The starting design is a nanobody set against a protein-disulfide isomerase from Psychromonas.

Target: MQGELYFIYDLYCPWSYASTALIKRIQKKYTQLEIHLCHCDHYDGTSSAGYDQVQRVKAETNMRFSAEYLRFVDSPKKSTVLMNFMTWVQEKQPKKALEILSALQDMHFVDGMILGSKRDFNFIIEDFKLSPPNKVFQDKLTNESEYALSELQELQEFMGTNAFPALLLCVDDNAVLLDHARYLNDENAMITYIETLLESK

Starting nanobody: QVQLQESGGGLVQAGGSLRLSCVASGRTDTLYIDVWFRQAPGKERKFVAAILLNRINYAESVKGRFTISRDNAKNTVHLQMNSLKPEDTAVYYCHSFDLKTRKSYWGKGTQVTVSS

A model of the two together, with the target as the first chain:
């Protein structure tokens, strides 16, 4: 399968964390599938996904959540730095972006890191040999992030939903908004679902 | 550089039909959200219809009367407007959003006037 997959997510979102794991498995089967990561900057410092949402993800998937993360699961989150960092990564390192996202999600949900300041990213910067400008670590959206959000709003208005995580699959003459939440724990069922959708066009 | 050129506007009686076209130049693939907007005098610009591959959206006010389509061979987006009403009077703008580059492009607009 050769095509494009647009993944709308927030790195602090436990459902996005489960969706990333599924996307990585799908990409292993469809190696020609191009993945576009669209961080939606959902958390503004007043809310979190919360304990109840994490328990639902644990009940419906095999995703791991550490005691270290659970200690601050209800603490308000602000996605600004993550939005800035992932926007820069998607622009400058698109081939590494999915792996970097997955690694940052593991650092947050499994290692219990907040990912709110520059030093939290030192391991990722060293391991992936990145050179992000200092502006991505500000508590203010970069111009590039603001532009990316306005572009995402256009896509969300077209799709008729601002729900996240969301997956838009574009293959041949088909643009399909995937109902992937039902298949988070079953990559083979997801693959069958995709193939059935593309055949029924 | 992508450039958009609208055509097909004009004066028509209520109940009549018009077909708008938007020819795009400089496009190299099909991953564009193509949109028709309209702007009545003194009003803000409003969404009319959008298309990406096989997915189509319409504003509620035009559902059943307007049809958006795309001819990829000619890089042209069409808006077939049937059962036109005076409240459809506006400048109609073609808009393209490139999903890969995240860039947006606007045409200059074409006037549609529906007389009673």
């Amino acid at each position: 399968m050769q095509g494009e997959l647009y993944f709308i997510y927030d790195l602090y979102c436990p459902w996005s964390y489960a969706s990333t794991a599924l996307i990585k498995r799908i990409q292993k089967k469809y190696t020609q599938l191009e993945i576009h990561l669209c961080h939606c900057d959902h958390y503004d410092g007043t809310s979190s996904a919360g304990y109840d949402q994490v328990q639902r993800v644990k009940a419906e998937t095999n995703m791991r959540f550490s005691a270290e993360y659970l200690r601050f699961v209800d603490s308000p989150k602000k996605s600004t730095v993550l939005m800035n960092f992932m926007t820069w990564v998607q622009e400058k390192q698109p081939k590494k972006a999915l792996e970097i996202l997955s690694a940052l999600q593991d650092m947050h949900f499994v290692d219990g890191m907040i990912l709110g300041s520059k030093r939290d990213f030192n391991f990722i910067i060293e391991d992936f040999k990145l050179s992000p400008p200092n502006k991505v670590f500000q508590d203010k959206l970069t111009n590039e992030s603001e532009y990316a959000l306005s572009e995402l709003q256009e896509l969300q208005e077209f799709m008729g939903t601002n729900a996240f995580p969301a997956l838009l699959l574009c293959v041949d003459d088909n643009a399909v908004l995937l109902d992937h939440a039902r298949y988070l724990n079953d990559e083979n069922a997801m693959i069958t679902y995709i193939e059935t959708l593309l055949e029924s066009k | 550089q992508v450039q958009l050129q609208e055509s097909g506007g004009g004066l028509v009686q209520a109940g009549g039909s018009l077909r708008l076209s938007c020819v795009a130049s400089g496009r190299t693939d099909t991953l564009y959200i193509d949109v028709w907007f309209r702007q009545a005098p003194g009003k803000e610009r409003k969404f009319v219809a959008a298309i990406l591959l096989n997915r189509i959206n319409y504003a509620e006010s035009v559902k059943g009367r307007f049809t958006i389509s795309r001819d990829n061979a000619k890089n042209t987006v069409h808006l077939q407007m049937n059962s036109l009403k005076p409240e459809d009077t506006a400048v109609y703008y073609c808009h393209s959003f490139d999903l890969k580059t995240r860039k947006s492009y606007w045409g200059k607009g074409t006037q549609v006037t529906v007389s009673s």

Residues are numbered sequentially along each chain, without an antibody scheme. The nanobody sits across a target helix, running from Y147 to M159, and the neighbouring strands. CDR1 reaches the target's E4, C170, L155 and F158. CDR2 packs against F158 and hydrogen-bonds along D173 to A175, while CDR3 lies over E151 and E154 and extends to Y6. All structures and effects here are computational predictions, judged at the interface rather than measured.

## Mutant 1: L52W

L52W is predicted to destabilize the complex. In the parent, this CDR2 leucine rests against the target's F158 and A175. The tryptophan mutant cannot be placed reliably, suggesting that the indole is too bulky for that space.

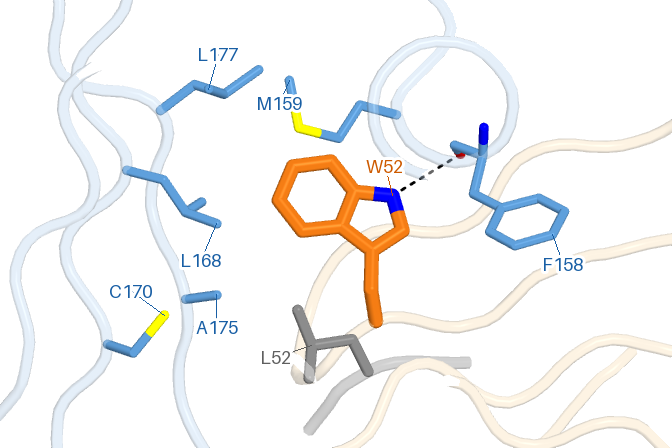
L52W near target F158, M159 and A175, with the old side chain gray, the new one orange and target residues blue. These views use one predicted model apiece and draw its polar contacts as dashes; only those that persist from model to model count as bonds in the text.

## Mutant 2: F97L

With F97L in CDR3, predicted affinity increases. Leucine meets the same target residues as phenylalanine, E151 and E154, so the contacts alone don't explain the gain. A smaller, more adaptable side chain may fit better against the glutamates' carbon stems. This mutant becomes the parent.

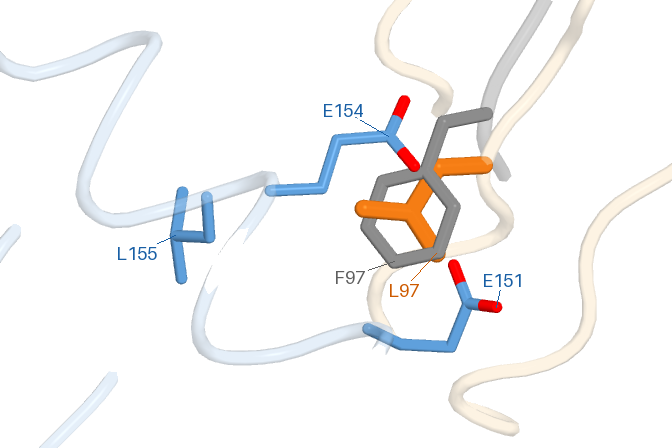
F97L beside target E151, E154 and L155.

## Mutant 3: L31P and S104A

L31P with S104A is predicted to be beneficial, and both are kept. Proline retains leucine's packing on target E4 and C170, adds Y6, and may stiffen CDR1. Alanine only grazes target E151, giving up the hydrogen bonds that serine makes in this parent to E151 and Y147. The binder's R55 also loses a bond to the M159 backbone. Proline could be outweighing these losses, but the two effects aren't separated.

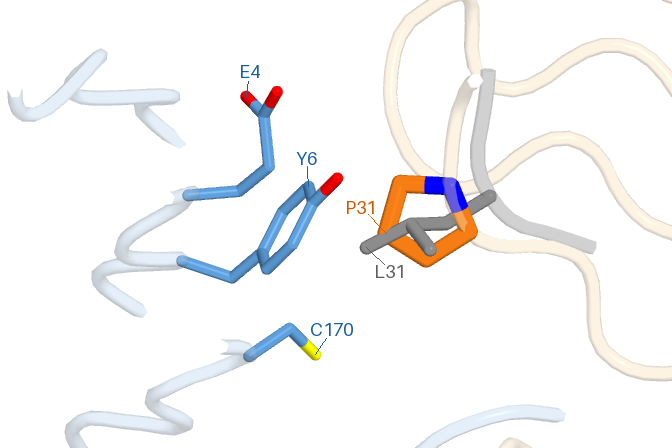
L31P beside target E4, Y6 and C170.

## Mutant 4: L99Y

The modelled interaction gets much weaker with L99Y. This CDR3 leucine packs against target Y6 and L155, where strand meets helix. Tyrosine leaves the binding mode uncertain, probably because its larger ring and polar hydroxyl suit that hydrophobic recess poorly.

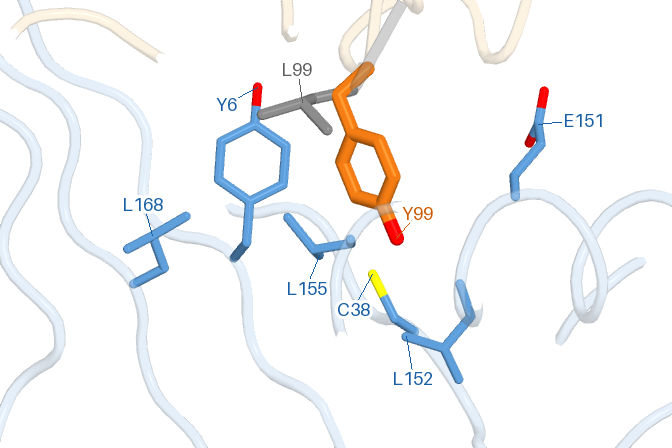
L99Y among target Y6, C38, L152 and L155.

## Mutant 5: N57K and R102L

The mutant carrying N57K and R102L is predicted to bind more tightly and becomes the parent. In CDR2, lysine stays against target F158 but moves the hydrogen bond from that residue's backbone to E157's. In CDR3, arginine packs on target C38 and E151 and bonds to the A148 backbone, whereas leucine packs on C38 and A148, a small nonpolar patch that plausibly suits it. The binder's A104 also settles against E151. Either mutation could supply the gain.

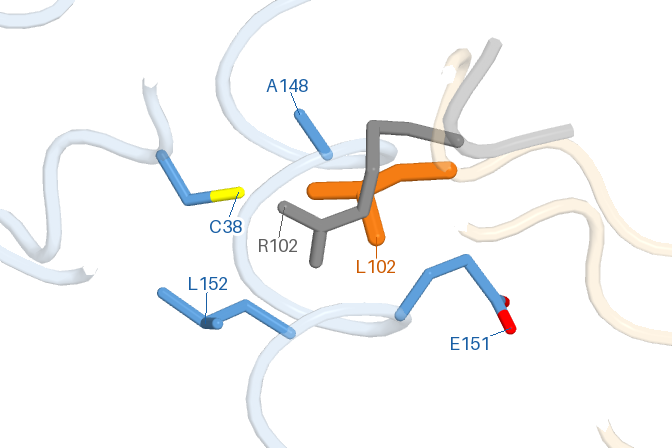
R102L near target C38, A148, E151 and L152.

## Mutant 6: P31L and K103R

P31L with K103R is predicted to be strongly deleterious. Restoring leucine keeps target E4 and C170 but drops Y6, while arginine packs on target Y147 just as lysine does. The binder's L102 comes away from C38 and A148, so the disturbance seems to spread beyond the mutated sites.

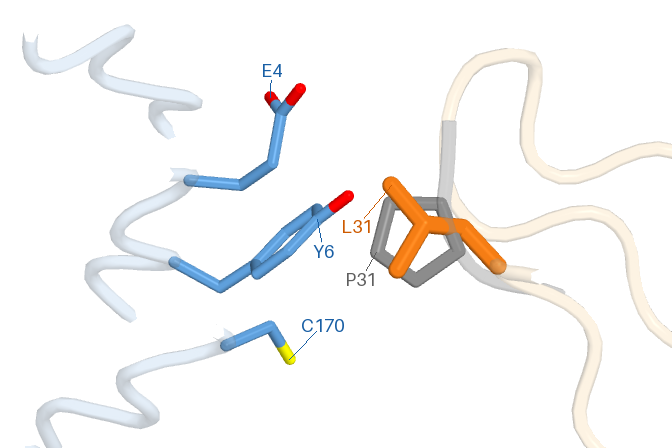
P31L beside target E4, Y6 and C170.

## Mutant 7: L102A and K103Y

Predicted affinity decreases with L102A and K103Y. Alanine leaves target C38 and A148 and touches E151 instead, which the binder's A104 loses. Tyrosine preserves lysine's contact with target Y147. A methyl group is probably too short to cover leucine's patch, though tyrosine may contribute to the decline.

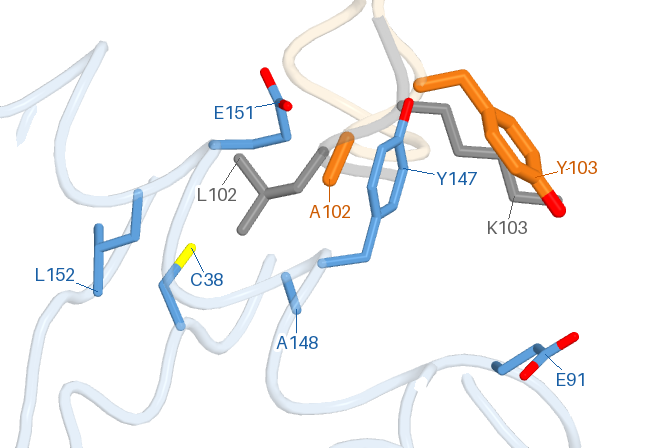
L102A and K103Y near target C38, Y147, A148 and E151.

## Mutant 8: D29I and L97P

Together, D29I and L97P are predicted to destabilize the complex severely. Aspartate only brushes target E4, and isoleucine finds no lasting partner. Proline keeps target E151 but loses E154, and a new hydrogen bond from the binder's H95 to E151 doesn't compensate. Proline may distort the backbone at the base of CDR3, although it isn't tested alone.

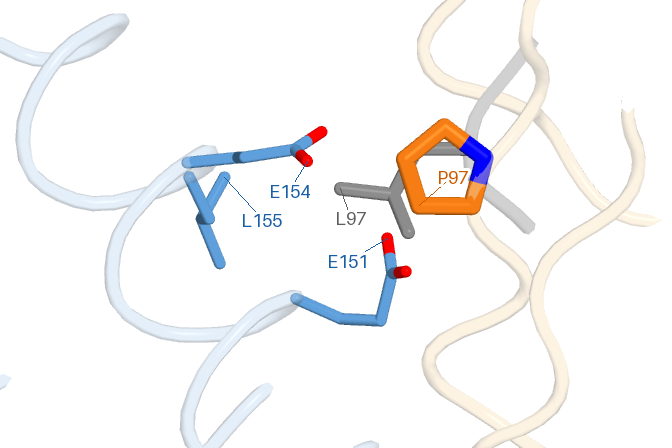
L97P beside target E151, E154 and L155.

## Mutant 9: P31L and A104V

With P31L and A104V, the nanobody is predicted to bind far more weakly. Valine matches the parent's alanine, packing on target E151 with a backbone hydrogen bond to Y147. Leucine again loses Y6, and the binder's L102 again leaves C38. The shared pattern with mutant 6 points to the loss of P31, though both mutants carry a second change.

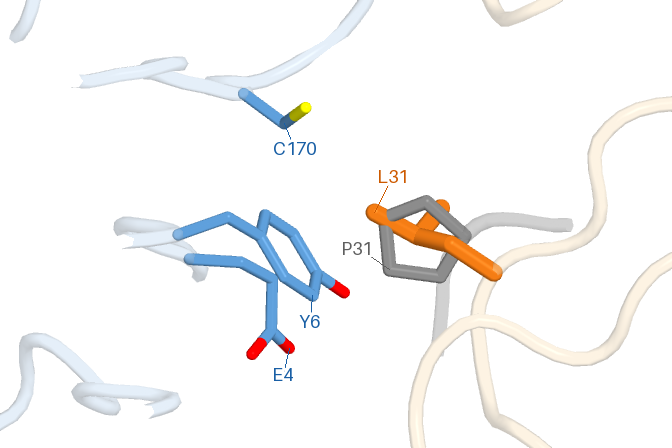
P31L against target E4, Y6 and C170.

## Mutant 10: L52W

On the current parent, L52W is predicted to be strongly deleterious. Leucine still packs on target F158 and A175, and tryptophan again yields no dependable arrangement. The intervening mutations apparently make no room for it.

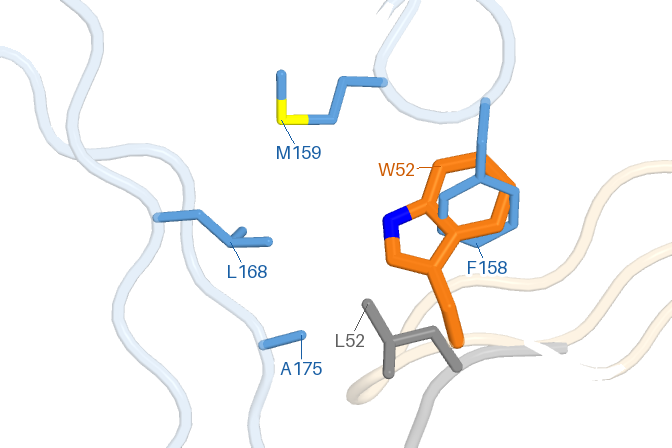
L52W laid onto the parent's pose, near target F158, M159, L168 and A175.

## Mutant 11: D29L and L102H

D29L with L102H makes the modelled interaction much weaker. Leucine at 29 loses aspartate's faint touch on target E4. Histidine trades target C38 and A148 for E151, while the binder's K103 leaves Y147 and A104 leaves E151. The polar ring likely fits the patch poorly and unsettles this stretch of CDR3, though D29L may also matter.

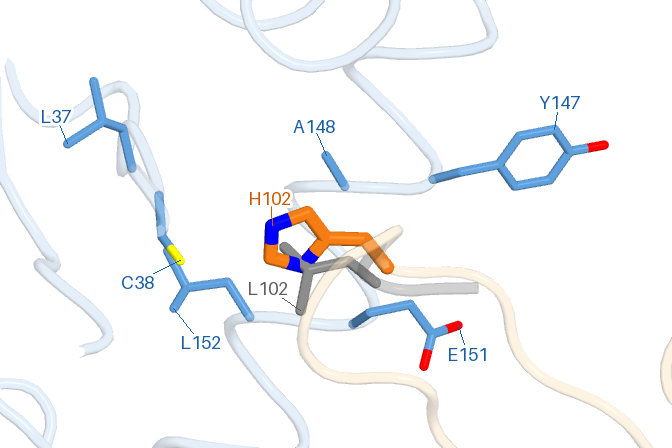
L102H near target C38, Y147, A148 and E151.

## Mutant 12: K100M and L102N

Predicted affinity decreases sharply with K100M and L102N. The parent's lysine now packs on target H36; methionine packs on E4 and Y6 and makes a backbone hydrogen bond to H36. Asparagine, however, loses C38 and merely skims H36, A148 and E151. The binder's K103 and A104 lose their hold on the helix too. This fits a need for hydrophobic bulk at 102, without clearing methionine.

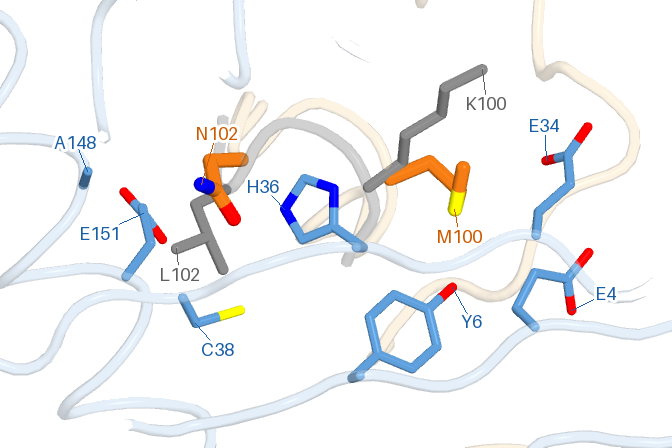
K100M and L102N near target E4, Y6, H36, C38 and A148.

## Mutant 13: R55L

R55L is predicted to be neutral, and the parent stays. Leucine packs on target F158 and A175 as arginine does, although the binder's N54 loses its hydrogen bond to N174. This CDR2 position seems to rely more on aliphatic surface than on charge.

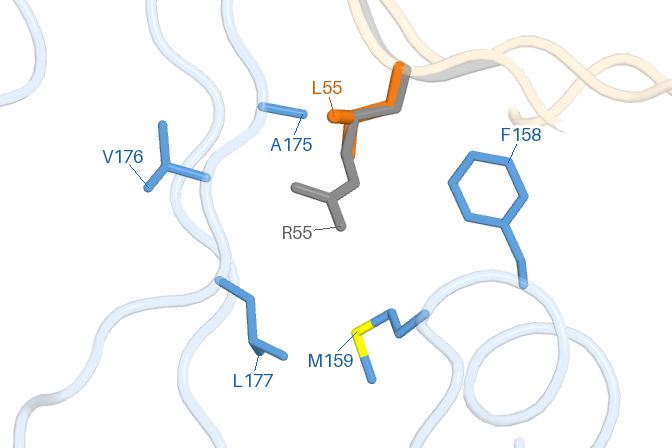
R55L near target F158, A175 and L177.

## Mutant 14: L97Y and K100Q

Combining L97Y and K100Q is predicted to destabilize the complex greatly. The parent's leucine packs on target E151 and E154, and its lysine on H36, but the mutant has no trustworthy pose for comparison. Crowding by tyrosine would agree with the earlier preference for leucine over phenylalanine, though glutamine could share the blame.

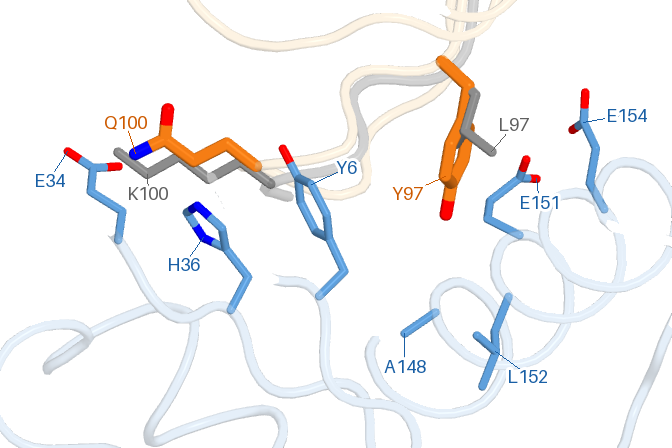
L97Y and K100Q laid onto the parent's pose, near target H36, E151 and E154.

## Mutant 15: I33L

I33L is predicted to stabilize the complex and is carried forward. Both isomers pack on target L155 and F158, and the binder's L97 actually loses E154, so the contacts offer no clear explanation. Branching one carbon farther out may let this CDR1 side chain fit the helix better.

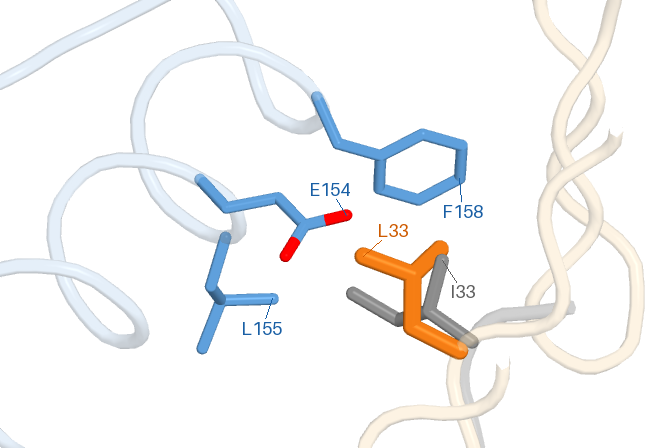
I33L beside target E154, L155 and F158.

## Mutant 16: D29P and D98E

With D29P and D98E, predicted affinity increases, and both are kept. Neither position holds a steady target contact before or after, although the binder's H95 gains packing on target E154. The effect is presumably indirect, perhaps through proline restraining CDR1 or glutamate adjusting CDR3.

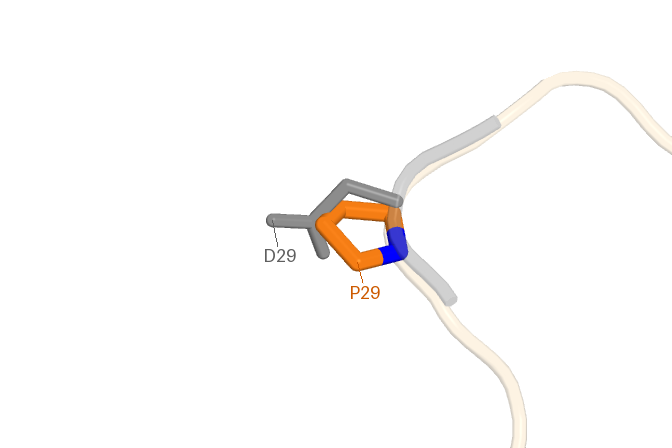
D29P, with no target residue close enough to be drawn.

## The resulting design

Mutant 16 is the best overall. It carries D29P, L31P, I33L, N57K, F97L, D98E, R102L and S104A, has a confidently modelled interface, and is predicted to bind much more tightly than the starting nanobody.

Final sequence: QVQLQESGGGLVQAGGSLRLSCVASGRTPTPYLDVWFRQAPGKERKFVAAILLNRIKYAESVKGRFTISRDNAKNTVHLQMNSLKPEDTAVYYCHSLELKTLKAYWGKGTQVTVSS

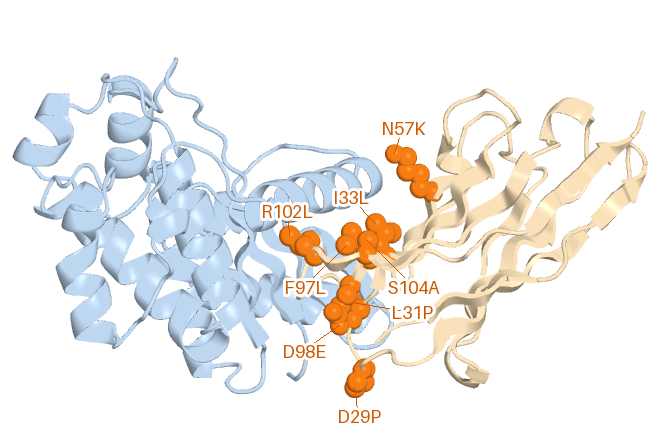
The final complex, with the target pale blue, the binder pale orange and the side chains that differ from the start as orange spheres.

Against this target, the predictions favor medium-sized aliphatic side chains along the helix and adjoining strands. Leucine suits binder position 33 against L155 and F158, 52 against F158 and A175, 97 against E151, and 99 against Y6 and L155. Leucine at 102, covering C38, A148 and L152, and proline at 31, beside E4 and C170, are also favored, though that evidence comes from paired mutations. Position 55 accepts arginine or leucine.

Around this core, the best model keeps the binder's L53 against C170 and the D173 loop, and K103 against Y147. Its hydrogen bonds run from binder N54 to the D173 to A175 segment, K57 to the E157 backbone, H95 to E154, and the A104 backbone to Y147.

The predictions argue against tryptophan at 52, tyrosine at 99 and aromatic rings at 97. More tentatively, avoid proline at 97, alanine or polar replacements for L102, and a return to leucine at 31. A close fit appears to matter more here than added bulk.